A nanobody against the MunI regulatory protein

Let's begin with the surface our binder covers on the bacterial MunI regulatory protein. It takes in the N-terminal tail, the helix that follows, and a stretch near the C-terminus. That helix offers small and nonpolar side chains at one end, and arginines and glutamates at the other.

Here is the target: MPKASVKTIFGTALRSLREERGYSQEHLAERAGLHRNYVGGVERGERNIALENIVKLAQALSVRAKDLFDALP

And here is the starting nanobody: EVQLVESGGGLVQAGGSLRLFCAASGFTGRIAYTAWLRQAPGKRREWVAMITRRGRILYADSVKDRFTISRDNAKNTVSLQMNSLKPEDTAIYFCAALIFNRANPPLTRFHWGQGTQVTVSS

Backbone model:
């Protein structure tokens, strides 16, 4: 069974929100001004996300930045 | 308006089982994911488990193989089956969810329940 880290929790939450919007990783990346590979790596829990990029993703997904964080401990 | 309500908490002896429920109401739309967190007295709140709308599931290492999260979309409920309970599982358990509300205007926000107490005696 998959185990959780801060990165995998955040990535899973991000992926779920992106899927709720019906966006591909590429489309979300374009909206956020980020590379598709970066978005994919964040969603898989493989990257530490930079603070500025959390804000870019929140704006692209039409949520507050806190709405991306609140799943975390 | 939007409400998450936990239930099923209580007192149980070590080795026992409990099932928690989280009921969501007060919106029209979808839940992107639901999570369980817990907070023991004097400790930081810790993440326990998560289930997404598409069925992805994650567990904290401390509860893996003992807890099972599941979802009933027809009832807008998520449950947490807790087996082989230990005194260190004693905590207030909160459900939380990222909810797309099809209001006017539409709004996506993270919501918390008020929590339910689980006490595991030795």
């Amino acid at each position: 069974m998959p185990k959780a880290s801060v990165k995998t929790i955040f990535g899973t939450a991000l992926r779920s929100l992106r899927e709720e919007r019906g966006y591909s990783q590429e489309h979300l990346a374009e909206r956020a001004g980020l590379h598709r590979n970066y978005v994919g790596g964040v969603e898989r829990g493989e990257r530490n996300i930079a603070l500025e990029n959390i804000v870019k993703l929140a704006q692209a997904l039409s949520v507050r930045a806190k709405d991306l964080f609140d799943a975390l401990p | 308006e939007v409400q998450l309500v936990e239930s099923g908490g209580g007192l149980v002896q070590a080795g026992g089982s409990l099932r928690l429920f989280c009921a969501a109401s007060g919106f029209t739309g979808r839940i992107a994911y639901t999570a369980w967190l817990r907070q023991a007295p004097g400790k930081r709140r810790e993440w326990v488990a998560m289930i997404t709308r598409r069925g992805r599931i994650l567990y904290a290492d401390s509860v893996k193989d003992r807890f099972t999260i599941s979802r009933d979309n027809a009832k807008n409920t998520v449950s947490l089956q807790m087996n082989s309970l230990k005194p260190e599982d004693t905590a207030i358990y909160f459900c939380a969810a990222l909810i797309f509300n099809r209001a006017n205007p539409p709004l996506t926000r993270f919501h918390w329940g008020q929590g339910t107490q689980v006490t595991v005696s030795s």

Residues are numbered sequentially along each chain, without an antibody numbering scheme. Every structure and outcome here is a computed prediction, unverified by experiment.

At the start, the binder's CDR1 and CDR2 lie along that helix, CDR3 reaches the C-terminal stretch, and framework Trp47 touches both ends of the target chain. Each variant is built on the running best and compared with it.

We begin with Y33F+R54G+I57W, and predicted affinity worsens. In CDR1, Phe33 keeps the tyrosine's contacts with target Ala13, Ser16 and Ala71. In CDR2, Trp57 newly reaches target Met1, but Gly54 gives up the arginine's salt bridge to target Glu19. Binder Arg109 also loses its pairing with target Asp67. The lost charge pairs may be the cost, though we can't separate the changes. We keep the starting design.

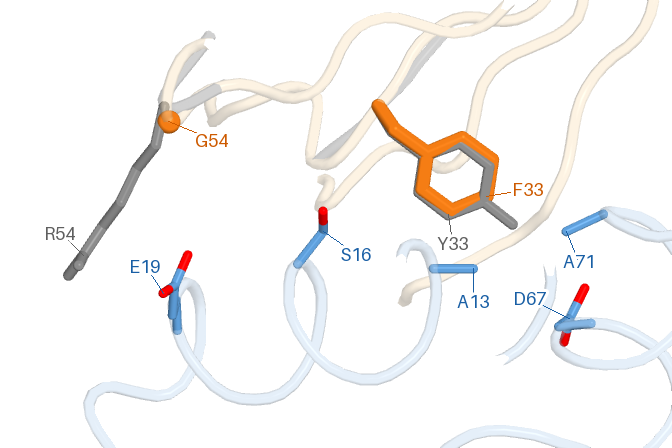
Y33F and R54G, with old side chains in gray, new ones in orange, and target Ala13, Ser16, Glu19, Asp67 and Ala71 in blue. In every panel, a dashed line is a polar contact in that particular model; only those that persist from model to model count as bonds in the text.

Per the model, R53H probably does not alter affinity. Arg53 in CDR2 forms a salt bridge with target Glu20, whereas the shorter histidine finds no lasting partner. The backbone hydrogen bond from binder Ala32 to target Ser16 goes too. Both interactions seem dispensable here, but with nothing gained, the arginine stays.

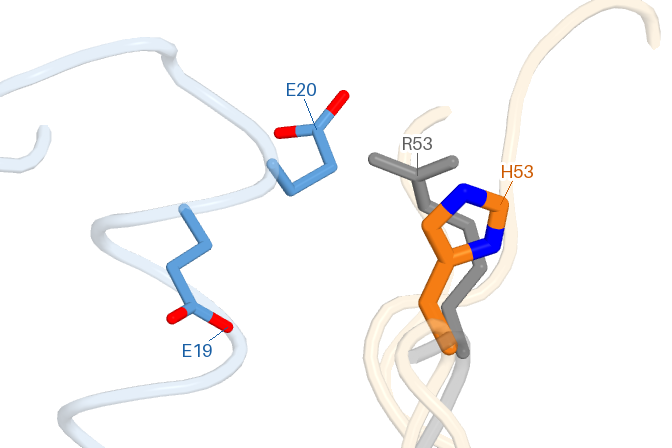
R53H beside target Glu19 and Glu20.

When introduced into this binder, R56D+Y59I+R102P improves predicted binding. Arg56 in CDR2 pairs with target Glu19 but lies against the like-charged target Arg15. Aspartate reverses that arrangement, pairing with Arg15 while sitting near Glu19. Ile59 touches target Met1 as the tyrosine does, and position 102 in CDR3 has no stable contact either way. Relief of the repulsion at Arg15 is a plausible reason, though no change is tested alone. All three go into the new running best.

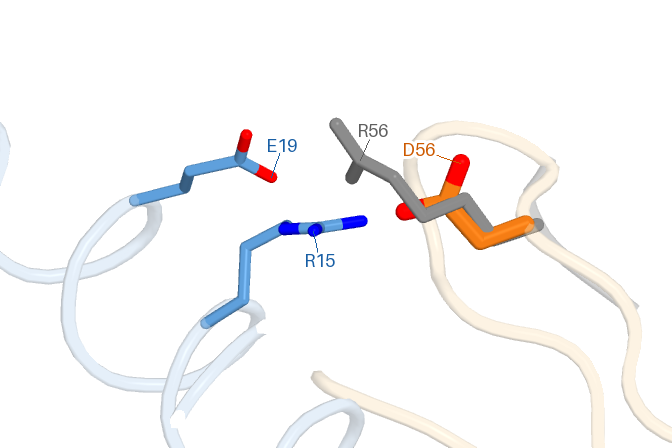
R56D with target Arg15 and Glu19.

In the calculations, T52D appears to compromise binding severely. Thr52 in CDR2 rests on target Ser16. Aspartate loses that contact and brings a negative charge close to target Glu19, while binder Ala32 loses its hydrogen bond to Ser16. Repulsion in place of a snug fit is the likely cause, and we keep threonine.

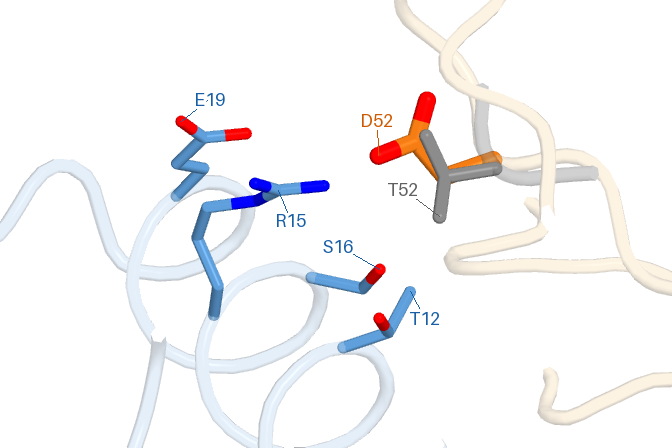
T52D among target Thr12, Arg15, Ser16 and Glu19.

Next comes Y33W+R54K+L58I, and modelled affinity falls. Trp33 still touches target Ala13 and Ala71, and Lys54 preserves the salt bridge to target Glu19. The visible difference is at position 58 in CDR2. Leucine covers target Pro2, Thr8, Ile9 and Thr12, whereas isoleucine, branching nearer the backbone, meets Ala4 and Thr12. Binder Asp56 also parts from target Arg15. We can suspect the altered fit without proving it, and none of these changes is kept.

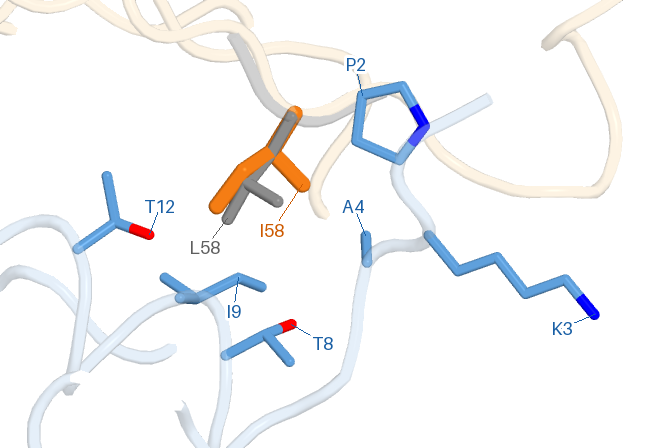
L58I with target Pro2, Lys3, Ala4, Thr8, Ile9 and Thr12.

According to the model, L58D probably lowers affinity a great deal. The variant has no reliable placement on the target, so we have no new contacts to read. Leucine sits on an uncharged patch around target Ile9, and burying a carboxylate there would presumably cost its hydration with little in return. Leucine stays.

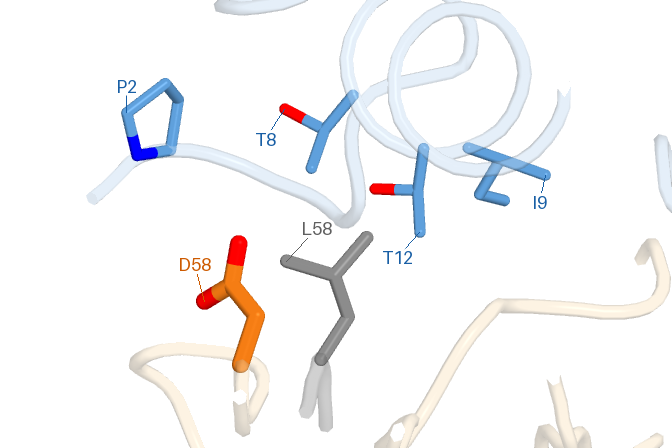
L58D and target Pro2, Thr8, Ile9 and Thr12.

Put into the same binder, L58T is predicted to impair binding heavily. Threonine touches only target Ala4, leaving the leucine's patch uncovered, and the salt bridge from binder Asp56 to target Arg15 disappears. Since threonine is neutral, avoiding charge is evidently not enough: nonpolar bulk seems to matter too. We set it aside.

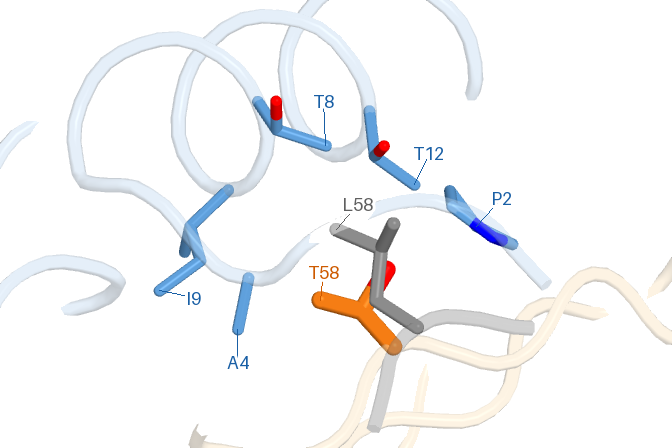
L58T near target Pro2, Ala4, Thr8, Ile9 and Thr12.

As computed, R53T appears to weaken binding. Threonine trades the arginine's packing and salt bridge at target Glu20 for a hydrogen bond. Histidine loses that bridge harmlessly in the starting design, so the explanation may lie nearby: binder Asp56 lets go of target Arg15, and binder Arg54 now sits close to that positive charge. Arg53 is retained.

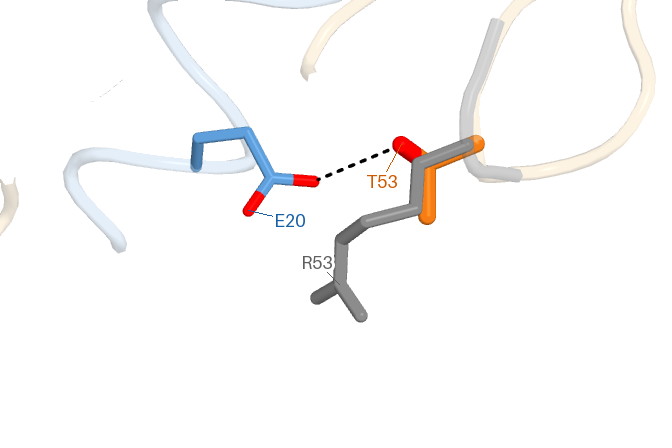
R53T next to target Glu20.

Now take L58N, for which predicted affinity drops sharply. Asparagine is close to leucine in size and makes a hydrogen bond to target Thr12, but the nonpolar packing is gone. Binder Asp56 and Asp61 also lose target Arg15 and Lys3, respectively. A polar bond seems a poor exchange for covering this patch, and the running best stands.

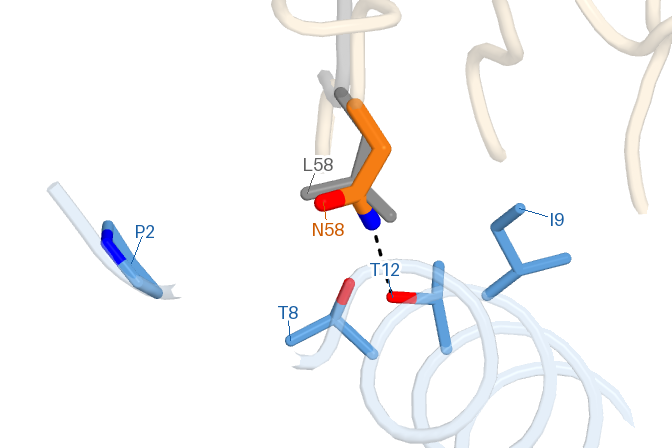
L58N with target Pro2, Thr8, Ile9 and Thr12.

The model says F110V probably boosts affinity. Phe110 in CDR3 lies against target Asp70 and Ala71, and valine keeps only Asp70. Elsewhere, binder Trp47 gains target Leu72 and binder Ala32 settles against target Ser16, although binder Arg53 loses its bridge to target Glu20. Perhaps the smaller side chain lets the rest of the nanobody seat better. Val110 joins the running best.

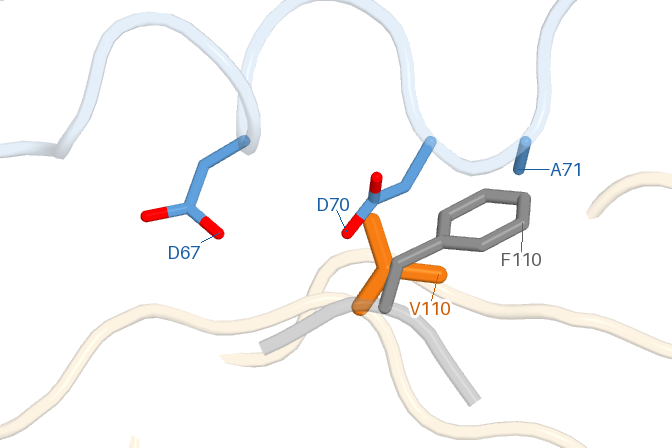
F110V beside target Asp67, Asp70 and Ala71.

Introduced on that background, Y33I has essentially no effect on predicted binding. Isoleucine keeps target Ala13 and exchanges Ala71 for Leu17. Binder Arg53 regains target Glu20, while CDR3 loses contacts with target Arg21, Asp67 and Asp70. These shifts may offset one another, and an aromatic ring seems optional here. We carry on with tyrosine.

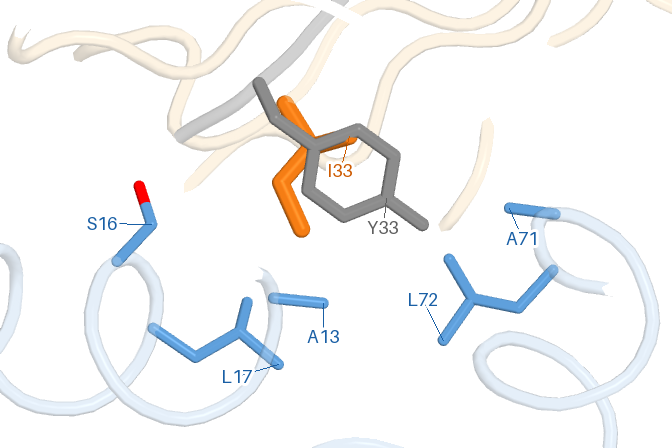
Y33I among target Ala13, Ser16, Leu17, Ala71 and Leu72.

In the predictions, I59V appears to be neutral. This CDR2 side chain now only grazes target Ala4, whether it is isoleucine or valine, so trimming a carbon has little to disturb. Ile59 remains.

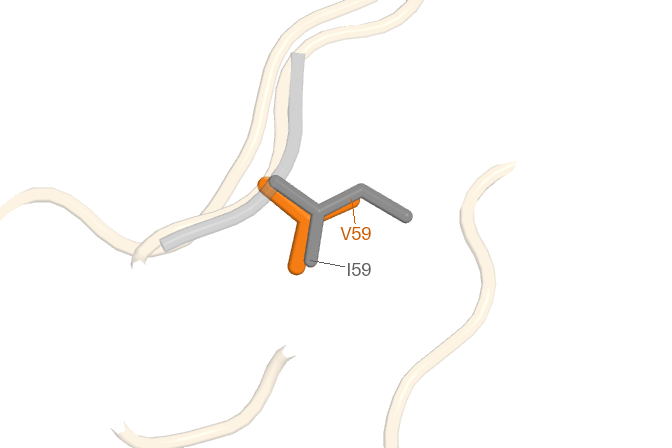
I59V, with no target residue near enough to be drawn.

With I59Y+F100Y+L107G, computed affinity is maintained. Tyr59 merely brushes target Ala4, and position 107 in CDR3 has no settled contact before or after. In the same loop, Tyr100 adds target Arg21 to the phenylalanine's contact with Glu20. Binder Arg53 recovers its bridge to Glu20, but binder Thr108 loses its hydrogen bond to Arg21, and binder Arg109 leaves target Arg64 and Asp67. The trade looks even, and nothing is carried forward.

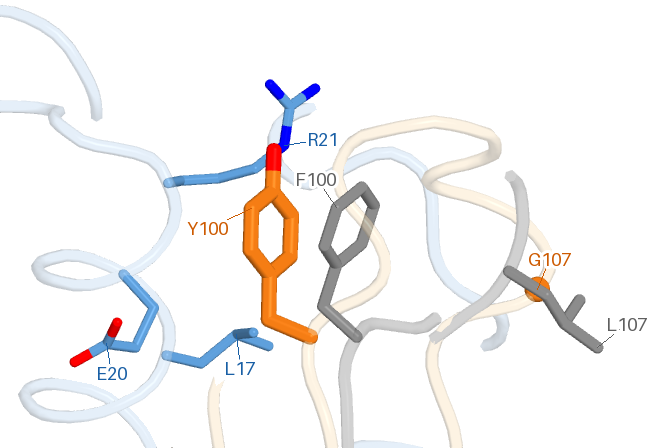
F100Y and L107G with target Leu17, Glu20 and Arg21.

Per the model, L58F probably lowers affinity. The ring keeps the leucine's contacts with target Pro2, Ile9 and Thr12, and adds Thr8. Yet despite some gains elsewhere, binder Trp47, Met50 and Thr52 lose target Ala4, Ala13 and Ser16, respectively. The extra bulk may be levering those neighbours out of place, and we keep leucine.

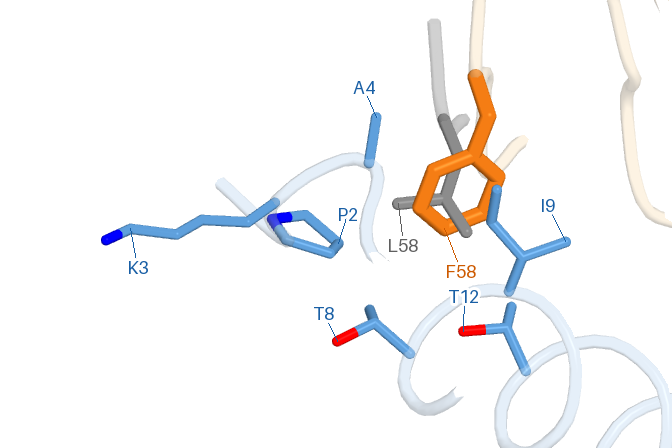
L58F against target Pro2, Lys3, Ala4, Thr8, Ile9 and Thr12.

When introduced into the binder that now carries Val110, L58D again greatly impairs predicted binding. Where leucine covers target Pro2, Ile9 and Thr12, the aspartate variant yields no trustworthy complex. The apparent dislike of a negative charge here holds in both backgrounds, and the running best is unchanged.

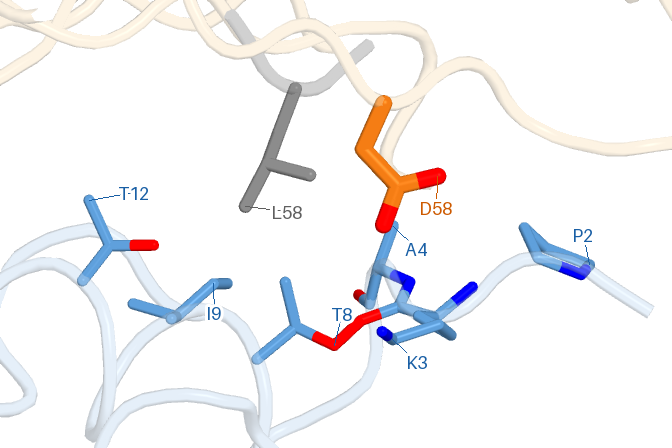
L58D with target Pro2, Lys3, Ala4, Thr8, Ile9 and Thr12.

By the calculations, F100V appears to boost binding. Valine touches target Glu20 just as phenylalanine does, so the local contact doesn't explain the gain. Further off, binder Trp47 adds a hydrogen bond to the backbone of target Ala71, binder Arg53 pairs with Glu20 again, and binder Leu58 reaches target Ala4. Binder Arg109 draws back from both the like-charged target Arg64 and its partner Asp67. A smaller CDR3 side chain may again allow better seating. Val100 enters the running best.

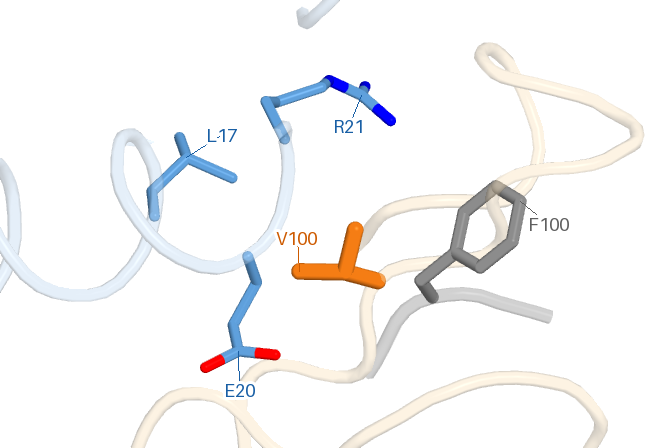
F100V near target Leu17, Glu20 and Arg21.

We turn to D56N, and predicted affinity holds steady. By now Asp56 has no salt bridge to target Arg15 and only skims Thr12, as does asparagine. The negative charge therefore seems unnecessary, and any earlier benefit at this position may come from removing the arginine. Asp56 stays.

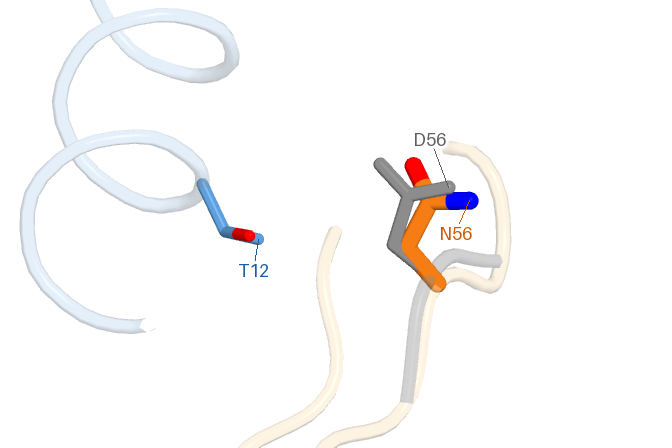
D56N beside target Thr12.

The model suggests that R54E+A96F+R109K lowers affinity by a wide margin. Glu54 replaces a salt bridge to target Glu19 with two negative charges side by side. In CDR3, Phe96 presses on target Ala71, which alanine hardly reaches, and Lys109 loses the arginine's faint contact with target Arg64 and Asp67. Binder Trp47 also loses target Leu72. The charge reversal is the natural suspect, but the added bulk may contribute. None of these changes is kept.

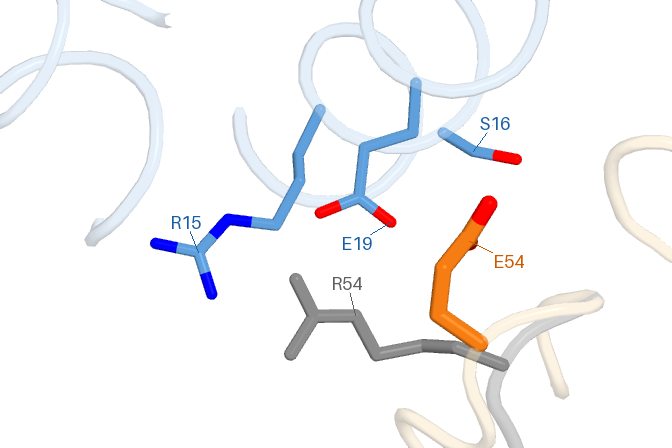
R54E with target Arg15, Ser16 and Glu19.

Brought into the running best, R53S+L58F+R109P is expected to impair binding severely. Ser53 offers target Glu20 a hydrogen bond in place of a salt bridge, Phe58 exchanges target Pro2 for Thr8, and Pro109 rests against target Val63 and Asp67. Binder Ala32 loses its hydrogen bond to target Ser16, and binder Thr52 loses its packing there. L58F alone is unfavorable in an earlier background, so it probably shares the blame, but we can't apportion the rest. This variant is dropped.

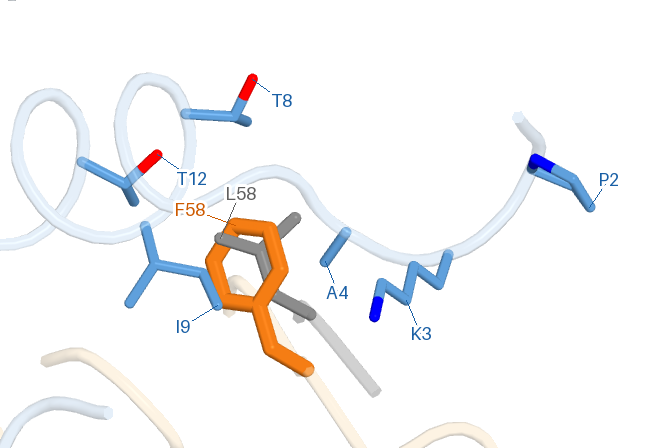
L58F among target Pro2, Lys3, Ala4, Thr8, Ile9 and Thr12.

The best design overall, then, carries R56D+Y59I+F100V+R102P+F110V. It is predicted to bind far better than the starting nanobody, and its interface is modelled with confidence.

Here is its sequence: EVQLVESGGGLVQAGGSLRLFCAASGFTGRIAYTAWLRQAPGKRREWVAMITRRGDILIADSVKDRFTISRDNAKNTVSLQMNSLKPEDTAIYFCAALIVNPANPPLTRVHWGQGTQVTVSS

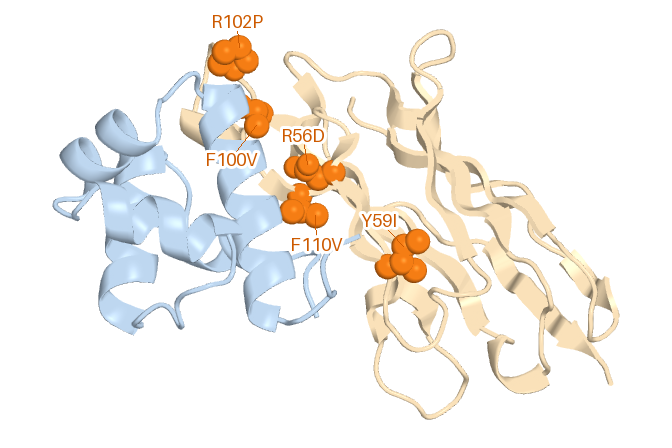
The whole final complex, with the target in pale blue, the binder in pale orange, and side chains that differ from the start as orange spheres.

So what does this target want from a binder? Most clearly, the predictions favor leucine at binder position 58, on the patch formed by target Pro2, Ala4, Ile9 and Thr12. Other uncharged contacts accompany it: Thr52 on target Ser16, tyrosine or isoleucine at 33 on target Ala13, and Trp47, never varied here, spanning both ends of the target chain.

Opposite target Glu19 and Glu20, the predictions favor positive side chains at binder positions 54 and 53, although 54 is only changed in combination and 53 tolerates histidine. Position 56, near target Arg15, does equally well with aspartate or asparagine. In CDR3, valine is favored over phenylalanine at both 100 and 110, while position 59 in CDR2 is permissive.

What the predictions argue against is an acidic side chain near target Glu19 at binder position 52, and probably at 54, along with a small polar or acidic residue at 58. Even phenylalanine there is predicted to weaken binding, so judge a side chain by how the whole interface sits around it as well as by what it touches.